Substitutions in a minibinder against a Bacillaceae transposase family protein

The starting design was a 69-residue helical minibinder that lay against a transposase family protein from Bacillaceae, or possibly a single domain of it. All structures and effects on binding were computed with a model, and none was measured.

Target sequence: MSYSKVLSEFNIIEGVHENEHRIIIQVAKKNHPSHCPYCLLMANLYKYGTRKQMIVDIPIRSKQVILEINRKRYKCKECFTSFWEPLESVDQRRLMTTRLVKFIERETMKNKFIDVARAIGVNEKTVRNVHKDYVKDKETH

Starting binder sequence: NEEREEIRYELENLIAELEILIMIVKAKLIQRRRQGIDGDGDEETRRLKRILRYLQAALRIVRRALAAV

Predicted starting complex, target first:
């Protein structure tokens, strides 16, 4: 298993905000893309915008952990296509770290969906969908 | 087999928690630097740096334990 890409993938950029219910850590991806993913040419890219994206991670001390990612968009000077930087430790459809997805998969085998959802701070439907996808995948492989 | 997989799972969770704690301590150090309160004489900054070193060492040890599974 690729057990740790969050700490190696991201730099802390501004700090952390903590309240009674959640911890928000402000991060940005450490490394820039070396190639355009469309034309595959070497690093002739320029920065073409940013956005903040909220990604849920493993909870700690009964608080939800959120990575606030300052995600960068790039434009290729060769083919003029733009793209958002890939995030290797993030499940972008679910807006969760891949390790949180794995955590849900394991916890839902032995705990009620509602209890898992409350523990990580997401709705029960999301937990149920992760579980359903995991069970279906194990059946085919 | 099943016992081995349970040990692996627990070690993976411990690694994730250590990584989050490391990120939190790093973030606190960055906040103190940006606020100008991280001088050499600042006791809390020294304490956070010491905690960070221990957390990083603990992470290395747990990763070796996981590799042995």
């Amino acid at each position: 298993m690729s057990y740790s890409k969050v700490l190696s993938e991201f730099n802390i950029i501004e700090g952390v905000h903590e309240n009674e219910h959640r911890i928000i850590i402000q991060v940005a991806k450490k490394n820039h893309p070396s190639h355009c993913p469309y034309c595959l040419l070497m690093a002739n890219l320029y920065k073409y915008g940013t956005r903040k994206q909220m990604i849920v991670d493993i909870p700690i001390r009964s608080k939800q952990v959120i990575l606030e990612i300052n995600r960068k968009r790039y434009k290729c000077k060769e083919c003029f296509t733009s793209f958002w930087e890939p995030l290797e430790s993030v499940d972008q459809r679910r807006l969760m770290t891949t390790r949180l997805v794995k955590f849900i998969e394991r916890e839902t085998m032995k705990n009620k969906f509602i209890d898992v959802a409350r523990a990580i701070g997401v709705n029960e439907k999301t937990v149920r969908n992760v579980h359903k996808d995991y069970v279906k995948d194990k059946e085919t492989h | 087999n099943e016992e081995r997989e349970e040990i692996r799972y627990e070690l993976e969770n411990l690694i994730a928690e250590l990584e989050i704690l490391i990120m939190i301590v790093k973030a606190k150090l960055i906040q103190r630097r940006r606020q100008g309160i991280d001088g050499d004489g600042d006791e809390e900054t020294r304490r956070l740096k010491r905690i960070l070193r221990y957390l990083q060492a603990a992470l290395r040890i747990v990763r070796r334990a996981l590799a042995a599974v």

Helix 1 of the binder made nearly all the contacts. Near its beginning, Y9, N13 and A16 faced a target helix bearing R99, F103, R106 and E107. In the middle, E19 formed a salt bridge with target R99, while I20, M23 and I24 rested on a nonpolar surface that included target I12, I25, I58 and I60. Further along, A27, I30, Q31 and R34 followed the target strand around E14, G15 and V16. Helix 2 contributed a hydrogen bond from R63 to target S4.

Each design was made from, and compared with, the current lead, initially the starting design. Substitutions always refer to the binder.

Design 1. R34Y+R63P left predicted affinity about the same. Y34 still lay against target E14 and added a hydrogen bond to the backbone of target I13. P63 lost the hydrogen bond to target S4 and only grazed target Y3. The gain and loss may have cancelled, or neither mattered much. The pair was not kept.

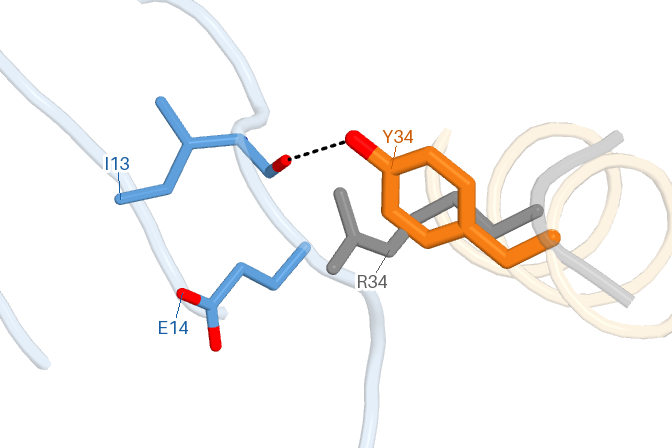
R34Y beside target I13 and E14, with the old side chain in gray, the new one in orange and target residues in blue. Here and below, any dashes link polar atoms that lie close in one sampled model; the text counts only contacts that most of the models share.

Design 2. A27V+K28I+I30M was predicted to impair binding severely. V27 added target I12 to its contacts with G15 and V16, but M30 lost target E14, and I28 had no lasting contact. Binder M23 and I24 also lost some packing. A branched side chain at 27 may have crowded the target strand, although its effect was not isolated.

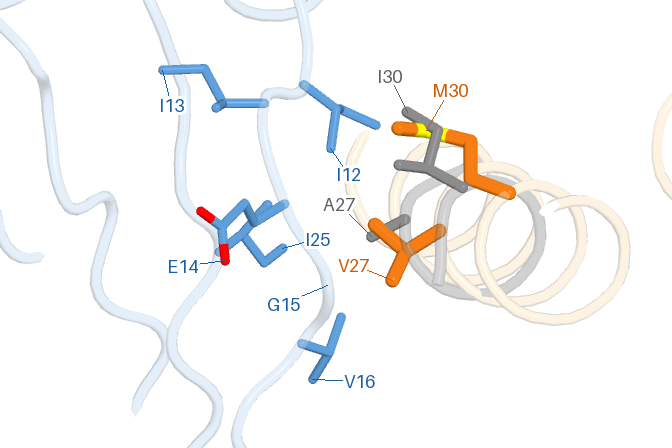
A27V and I30M near target I12, E14, G15 and V16.

Design 3. With E12D+A27G, predicted affinity rose, and this design became the current lead. D12 settled against target S2, whereas E12 had only brushed target M1 and R106. G27 made less contact with target G15 and V16 than alanine had. Removing the methyl group may have eased the fit against the strand, but the contacts did not clearly explain the gain.

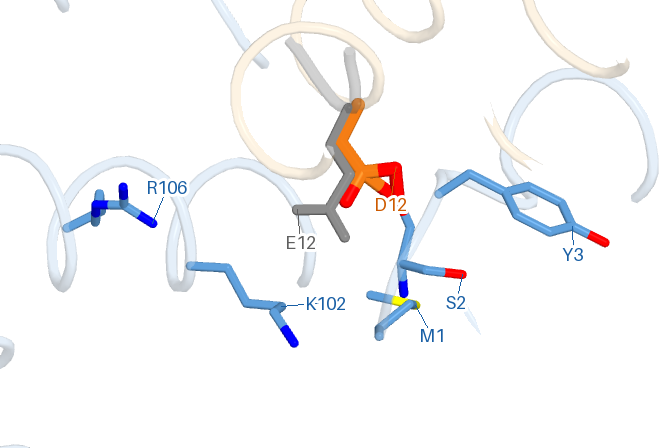
E12D with target M1, S2, Y3 and R106.

Design 4. The modelled interface deteriorated with Y9D+I30F+R34V. D9 traded the tyrosine's hydrogen bond to target E107 for a salt bridge with target R106, while binder E6 lost its own bridge to that arginine. F30 spread onto target I13, but the short V34 no longer reached target E14. The new contacts apparently did not offset the losses.

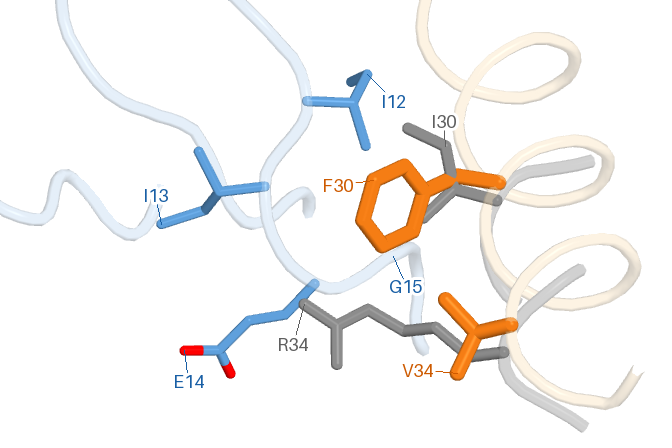
I30F and R34V along target I12, I13, E14 and G15.

Design 5. E19A+L21A+R63N lowered predicted affinity sharply. A19 still touched target L7 but lost the salt bridge to target R99 and the hydrogen bonds to target S4 and the L7 backbone. A21 scarcely reached target I60, and N63 leaned on target Y3. Loss of the polar network at 19 was a plausible main cause.

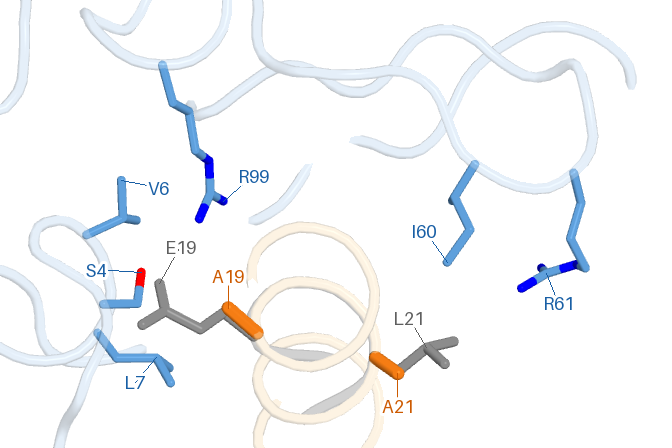
E19A and L21A with target S4, L7, I60 and R99.

Design 6. D12Q+I20Y+L66R was predicted to impair binding greatly, and no reliable binding pose emerged. In the current lead, D12 had touched target S2, L66 had met target Y3, and I20 had nestled among target I58, I60 and V65. Tyrosine may have been too large and polar for that aliphatic patch.

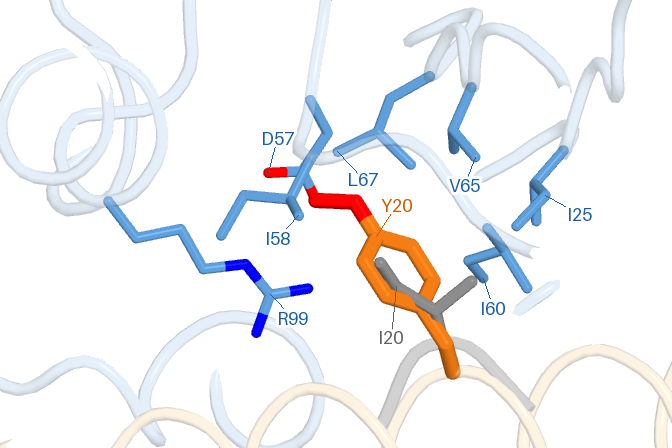
I20Y among target I25, I58, I60 and V65.

Design 7. Predicted affinity fell steeply with A16Q+M23E+L59I, and the binder could not be placed with confidence. A16 had sat against target R99, and L59 had been marginal. M23 had lain on target V6, I12 and I25, where a carboxylate would shed water without finding a charged partner, making M23E the likeliest cause.

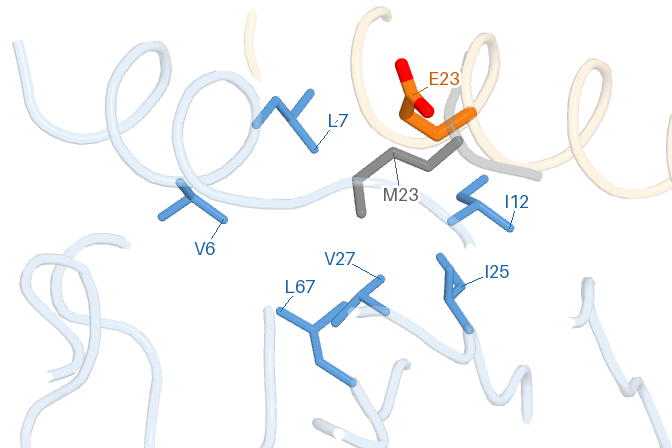
M23E near target V6, L7, I12 and I25.

Design 8. For Y9D+I24L+K26F, the modelled interface deteriorated markedly. D9 again paired with target R106 while binder E6 lost that pairing. L24 kept target I23 but exchanged I25 for V16, and F26 touched target I12 as lysine had. Leucine's different branching may have fitted the strands poorly, though the contacts did not account for so large a drop.

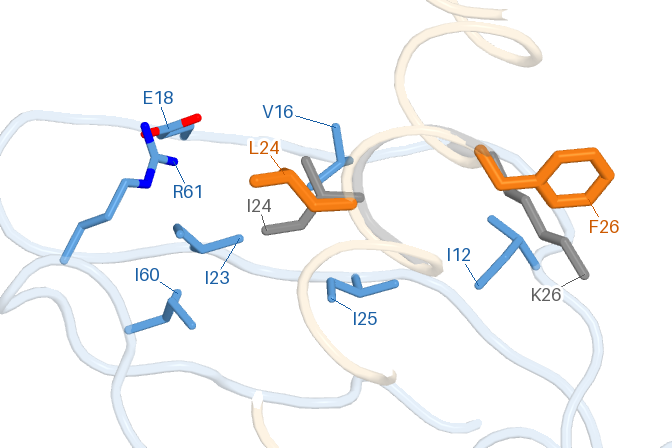
I24L and K26F near target I12, V16, I23 and I25.

Design 9. E17R+E19Q made no appreciable difference to predicted affinity and was not kept. R17 rested more fully on target I60. Q19 kept its packing on target L7 and hydrogen-bonded to target R99 and the S4 backbone. A neutral amide thus seemed able to stand in for the carboxylate, unless R17 masked a loss.

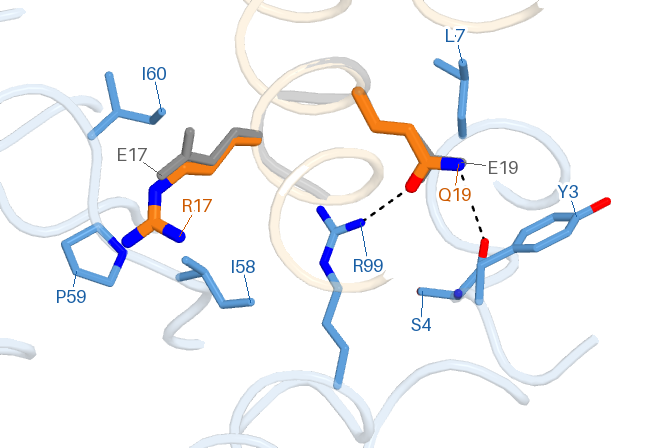
E19Q and E17R with target S4, L7, I60 and R99.

Design 10. After Y9F+L59W, the modelled interface was about as good as before, and the current lead stayed. F9 remained against target R106 without the hydrogen bond to target E107, and W59 reached from helix 2 onto target L7. The tyrosine hydroxyl appeared dispensable, at least alongside the added tryptophan.

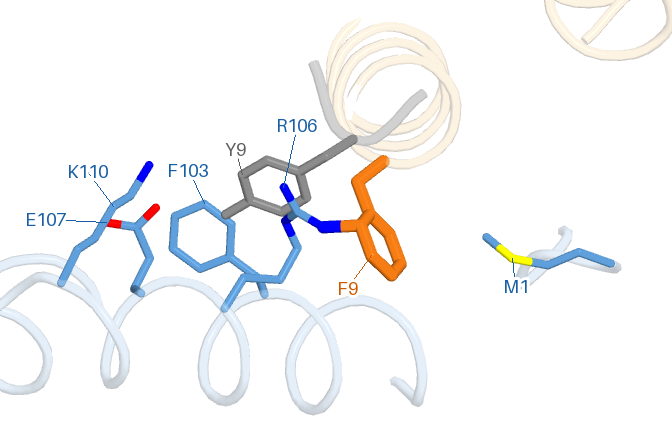
Y9F beside target F103, R106 and E107.

Design 11. E17S+K28R was predicted to be roughly neutral for binding and was not adopted. Serine, like glutamate, only skimmed target I60. R28 formed a salt bridge with target E18, which lysine had hardly reached. Such a pair at the rim of an interface competes with water, which may explain the lack of benefit.

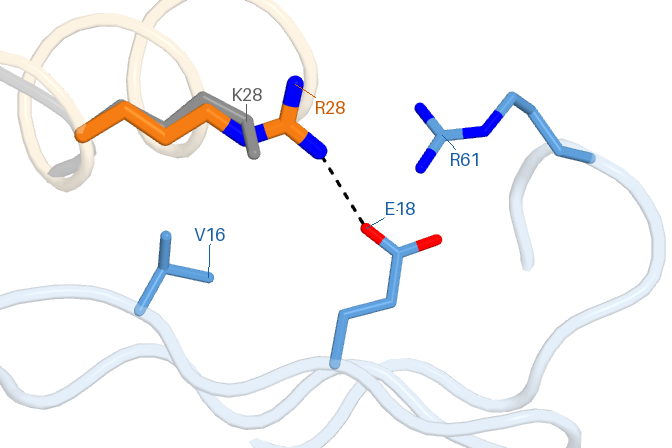
K28R near target V16, E18 and R61.

Design 12. E19R+M23G+K28T brought a large fall in predicted affinity and left the pose uncertain. Arginine put a positive charge where E19 had paired with target R99, and glycine removed the side chain that had covered target V6, I12 and I25. Either could have been enough, whereas K28 had made little contact.

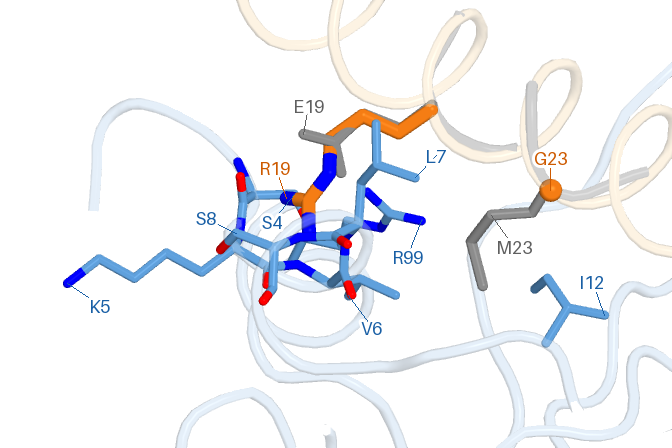
E19R and M23G, laid onto the earlier design's pose, with target S4, V6, L7, I12 and R99.

Design 13. N13V+Q31L+R34K was predicted to improve binding and became the current lead. V13 packed against target F103, which asparagine had only grazed in the previous lead. L31 stayed on target G15 and V16 despite giving up a hydrogen bond to the V16 backbone, and K34 gained a salt bridge with target E14. Better nonpolar contact and charge pairing could both have contributed.

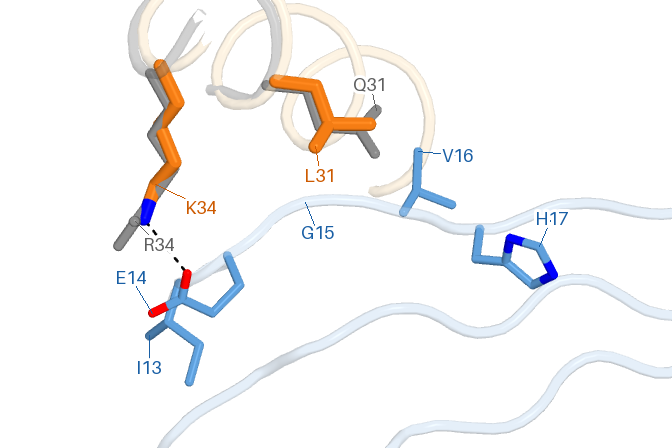
Q31L and R34K along target E14, G15 and V16.

Design 14. The modelled interface improved with L21E+I24V+I30V, and all three substitutions were carried forward. E21 kept the contact with target I60 and added a salt bridge to target R61. V24 retained target I25 while exchanging I23 for V16, and V30 added target G15 to I12 and E14. The smaller valines may have let the helix sit more snugly, but their share could not be separated from that of E21.

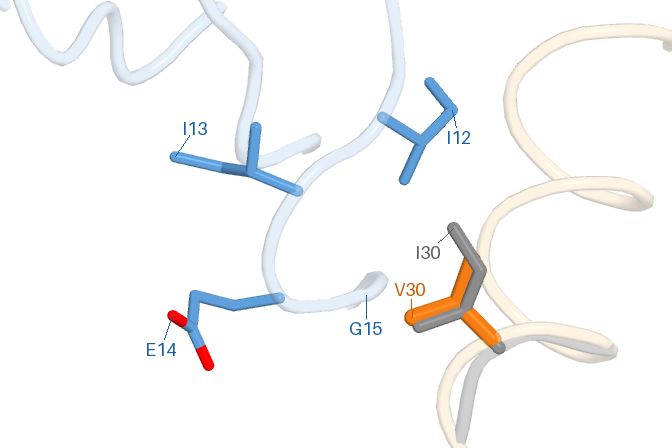
I30V against target I12, I13, E14 and G15.

Design 15. With A16I+I22Y+R63L, predicted affinity fell. I16 reached target I58 as well as R99, Y22 stayed on target L7, and L63 met target S2. However, binder E19 lost its hydrogen bond to the target L7 backbone, and L31 came away from target G15 and V16. The extra bulk may have shifted the helix.

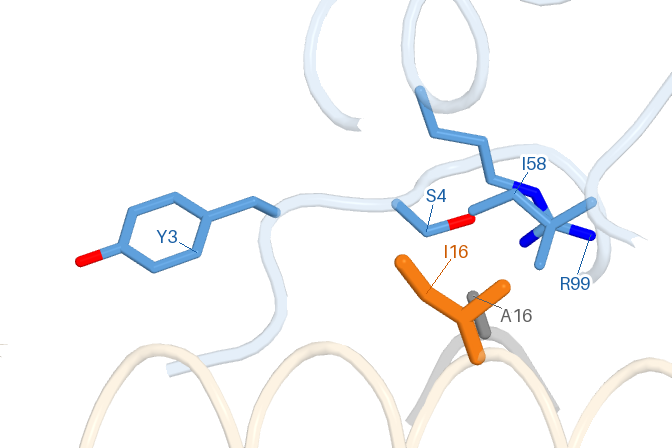
A16I among target Y3, S4, I58 and R99.

Design 16. I20K+L31A+K34I was predicted to impair binding severely and yielded no dependable pose. Lysine brought a charge to the site lined by target I58, I60 and V65, which was probably costly. The other substitutions shortened the side chain covering target G15 and V16 and removed the charge that had paired with target E14.

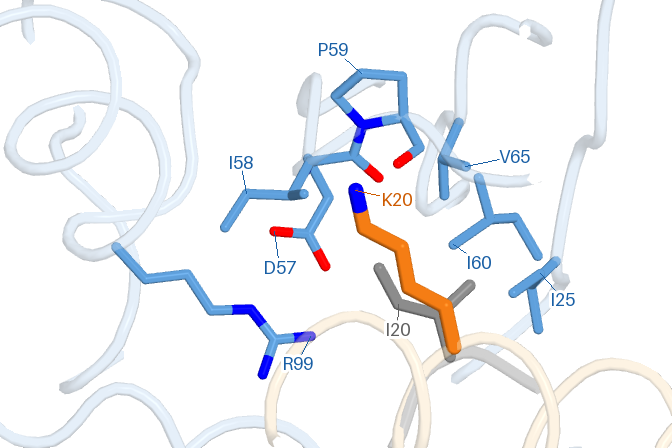
I20K, laid onto the earlier design's pose, near target I58, I60 and V65.

Design 17. Y9D+E21Y+L31V lowered predicted affinity. D9 once more bridged to target R106 in place of the hydrogen bond to target E107. Y21 lay on target I60 and R61 without a salt bridge, and V31 fell almost out of reach of the target strand. Every design containing Y9D had fared worse than its parent, although the substitution never appeared alone.

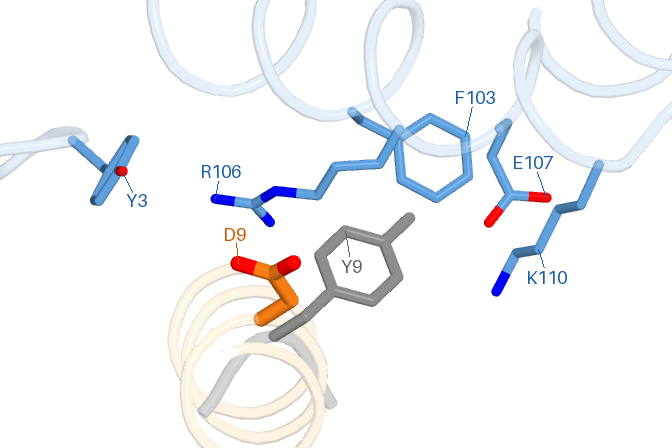
Y9D with target F103, R106 and E107.

Design 18. The modelled interface deteriorated sharply with M23I+K26V. I23 kept target L7, I12 and I25 but lost V6, while V26 touched target I12. Binder I22, V24 and V30 each lost packing as well. Methionine's long, flexible chain may have fitted where a β-branched one disturbed the surrounding contacts.

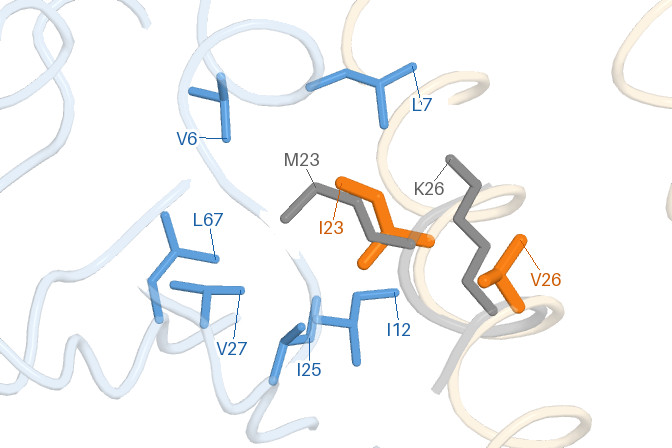
M23I and K26V near target V6, L7, I12 and I25.

Design 19. Predicted affinity dropped greatly with E19V+E21F. V19 still touched target S4 and L7, and F21 lay on target I60 and R61, but the salt bridges to target R99 and R61 and the hydrogen bond to the L7 backbone were gone. Binder V24 also left target V16 and I25. Nonpolar contact seemed a poor replacement for these polar interactions.

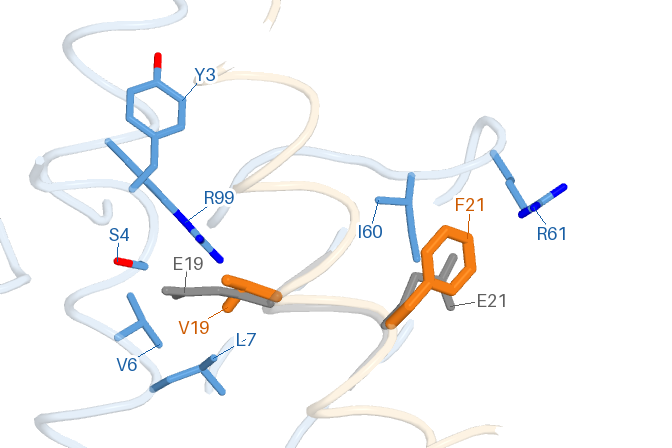
E19V and E21F with target S4, L7, I60, R61 and R99.

The best overall was design 14, which carried E12D+N13V+L21E+I24V+A27G+I30V+Q31L+R34K. It was predicted to bind far better than the starting design, and its interface was modelled with confidence.

Final binder sequence: NEEREEIRYELDVLIAELEIEIMVVKGKLVLRRKQGIDGDGDEETRRLKRILRYLQAALRIVRRALAAV

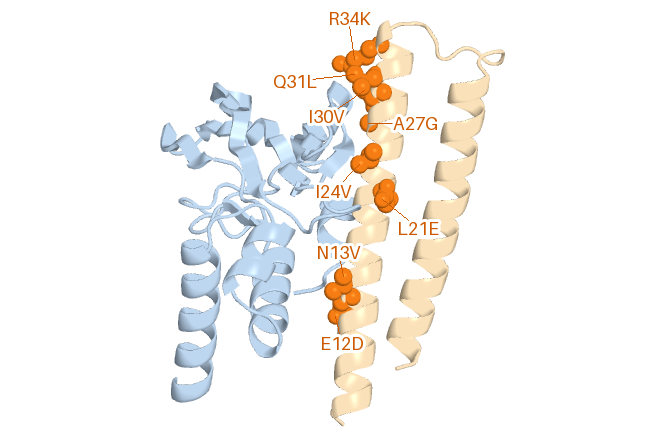
The whole final complex, with the target in pale blue, the binder in pale orange and the side chains that differ from the start as orange spheres.

Because substitutions always came in groups, the preferences of single positions remained inferences. The predictions favored a helix with a nonpolar core: I20 against target I58, I60 and V65, and the flexible M23 against target V6, L7, I12 and I25. Beside that core they favored a polar partner for target R99 at binder position 19, either glutamate or glutamine, with E21 facing target R61 and K34 facing target E14. Along the target strands they favored compact V24, G27 and V30, followed by the longer L31. Against the target helix they favored an aromatic ring at 9 for R106, valine at 13 for F103 and alanine at 16 for R99.

The predictions weighed against charge or tyrosine at 20, against charge, glycine or β-branching at 23, and against nonpolar or positive side chains at 19. Aspartate at 9, added bulk at 16, 27 or 30, and short side chains at 31 also appeared only in designs with poorer predicted binding. Extra contacts at the rim or from helix 2 brought no evident gain.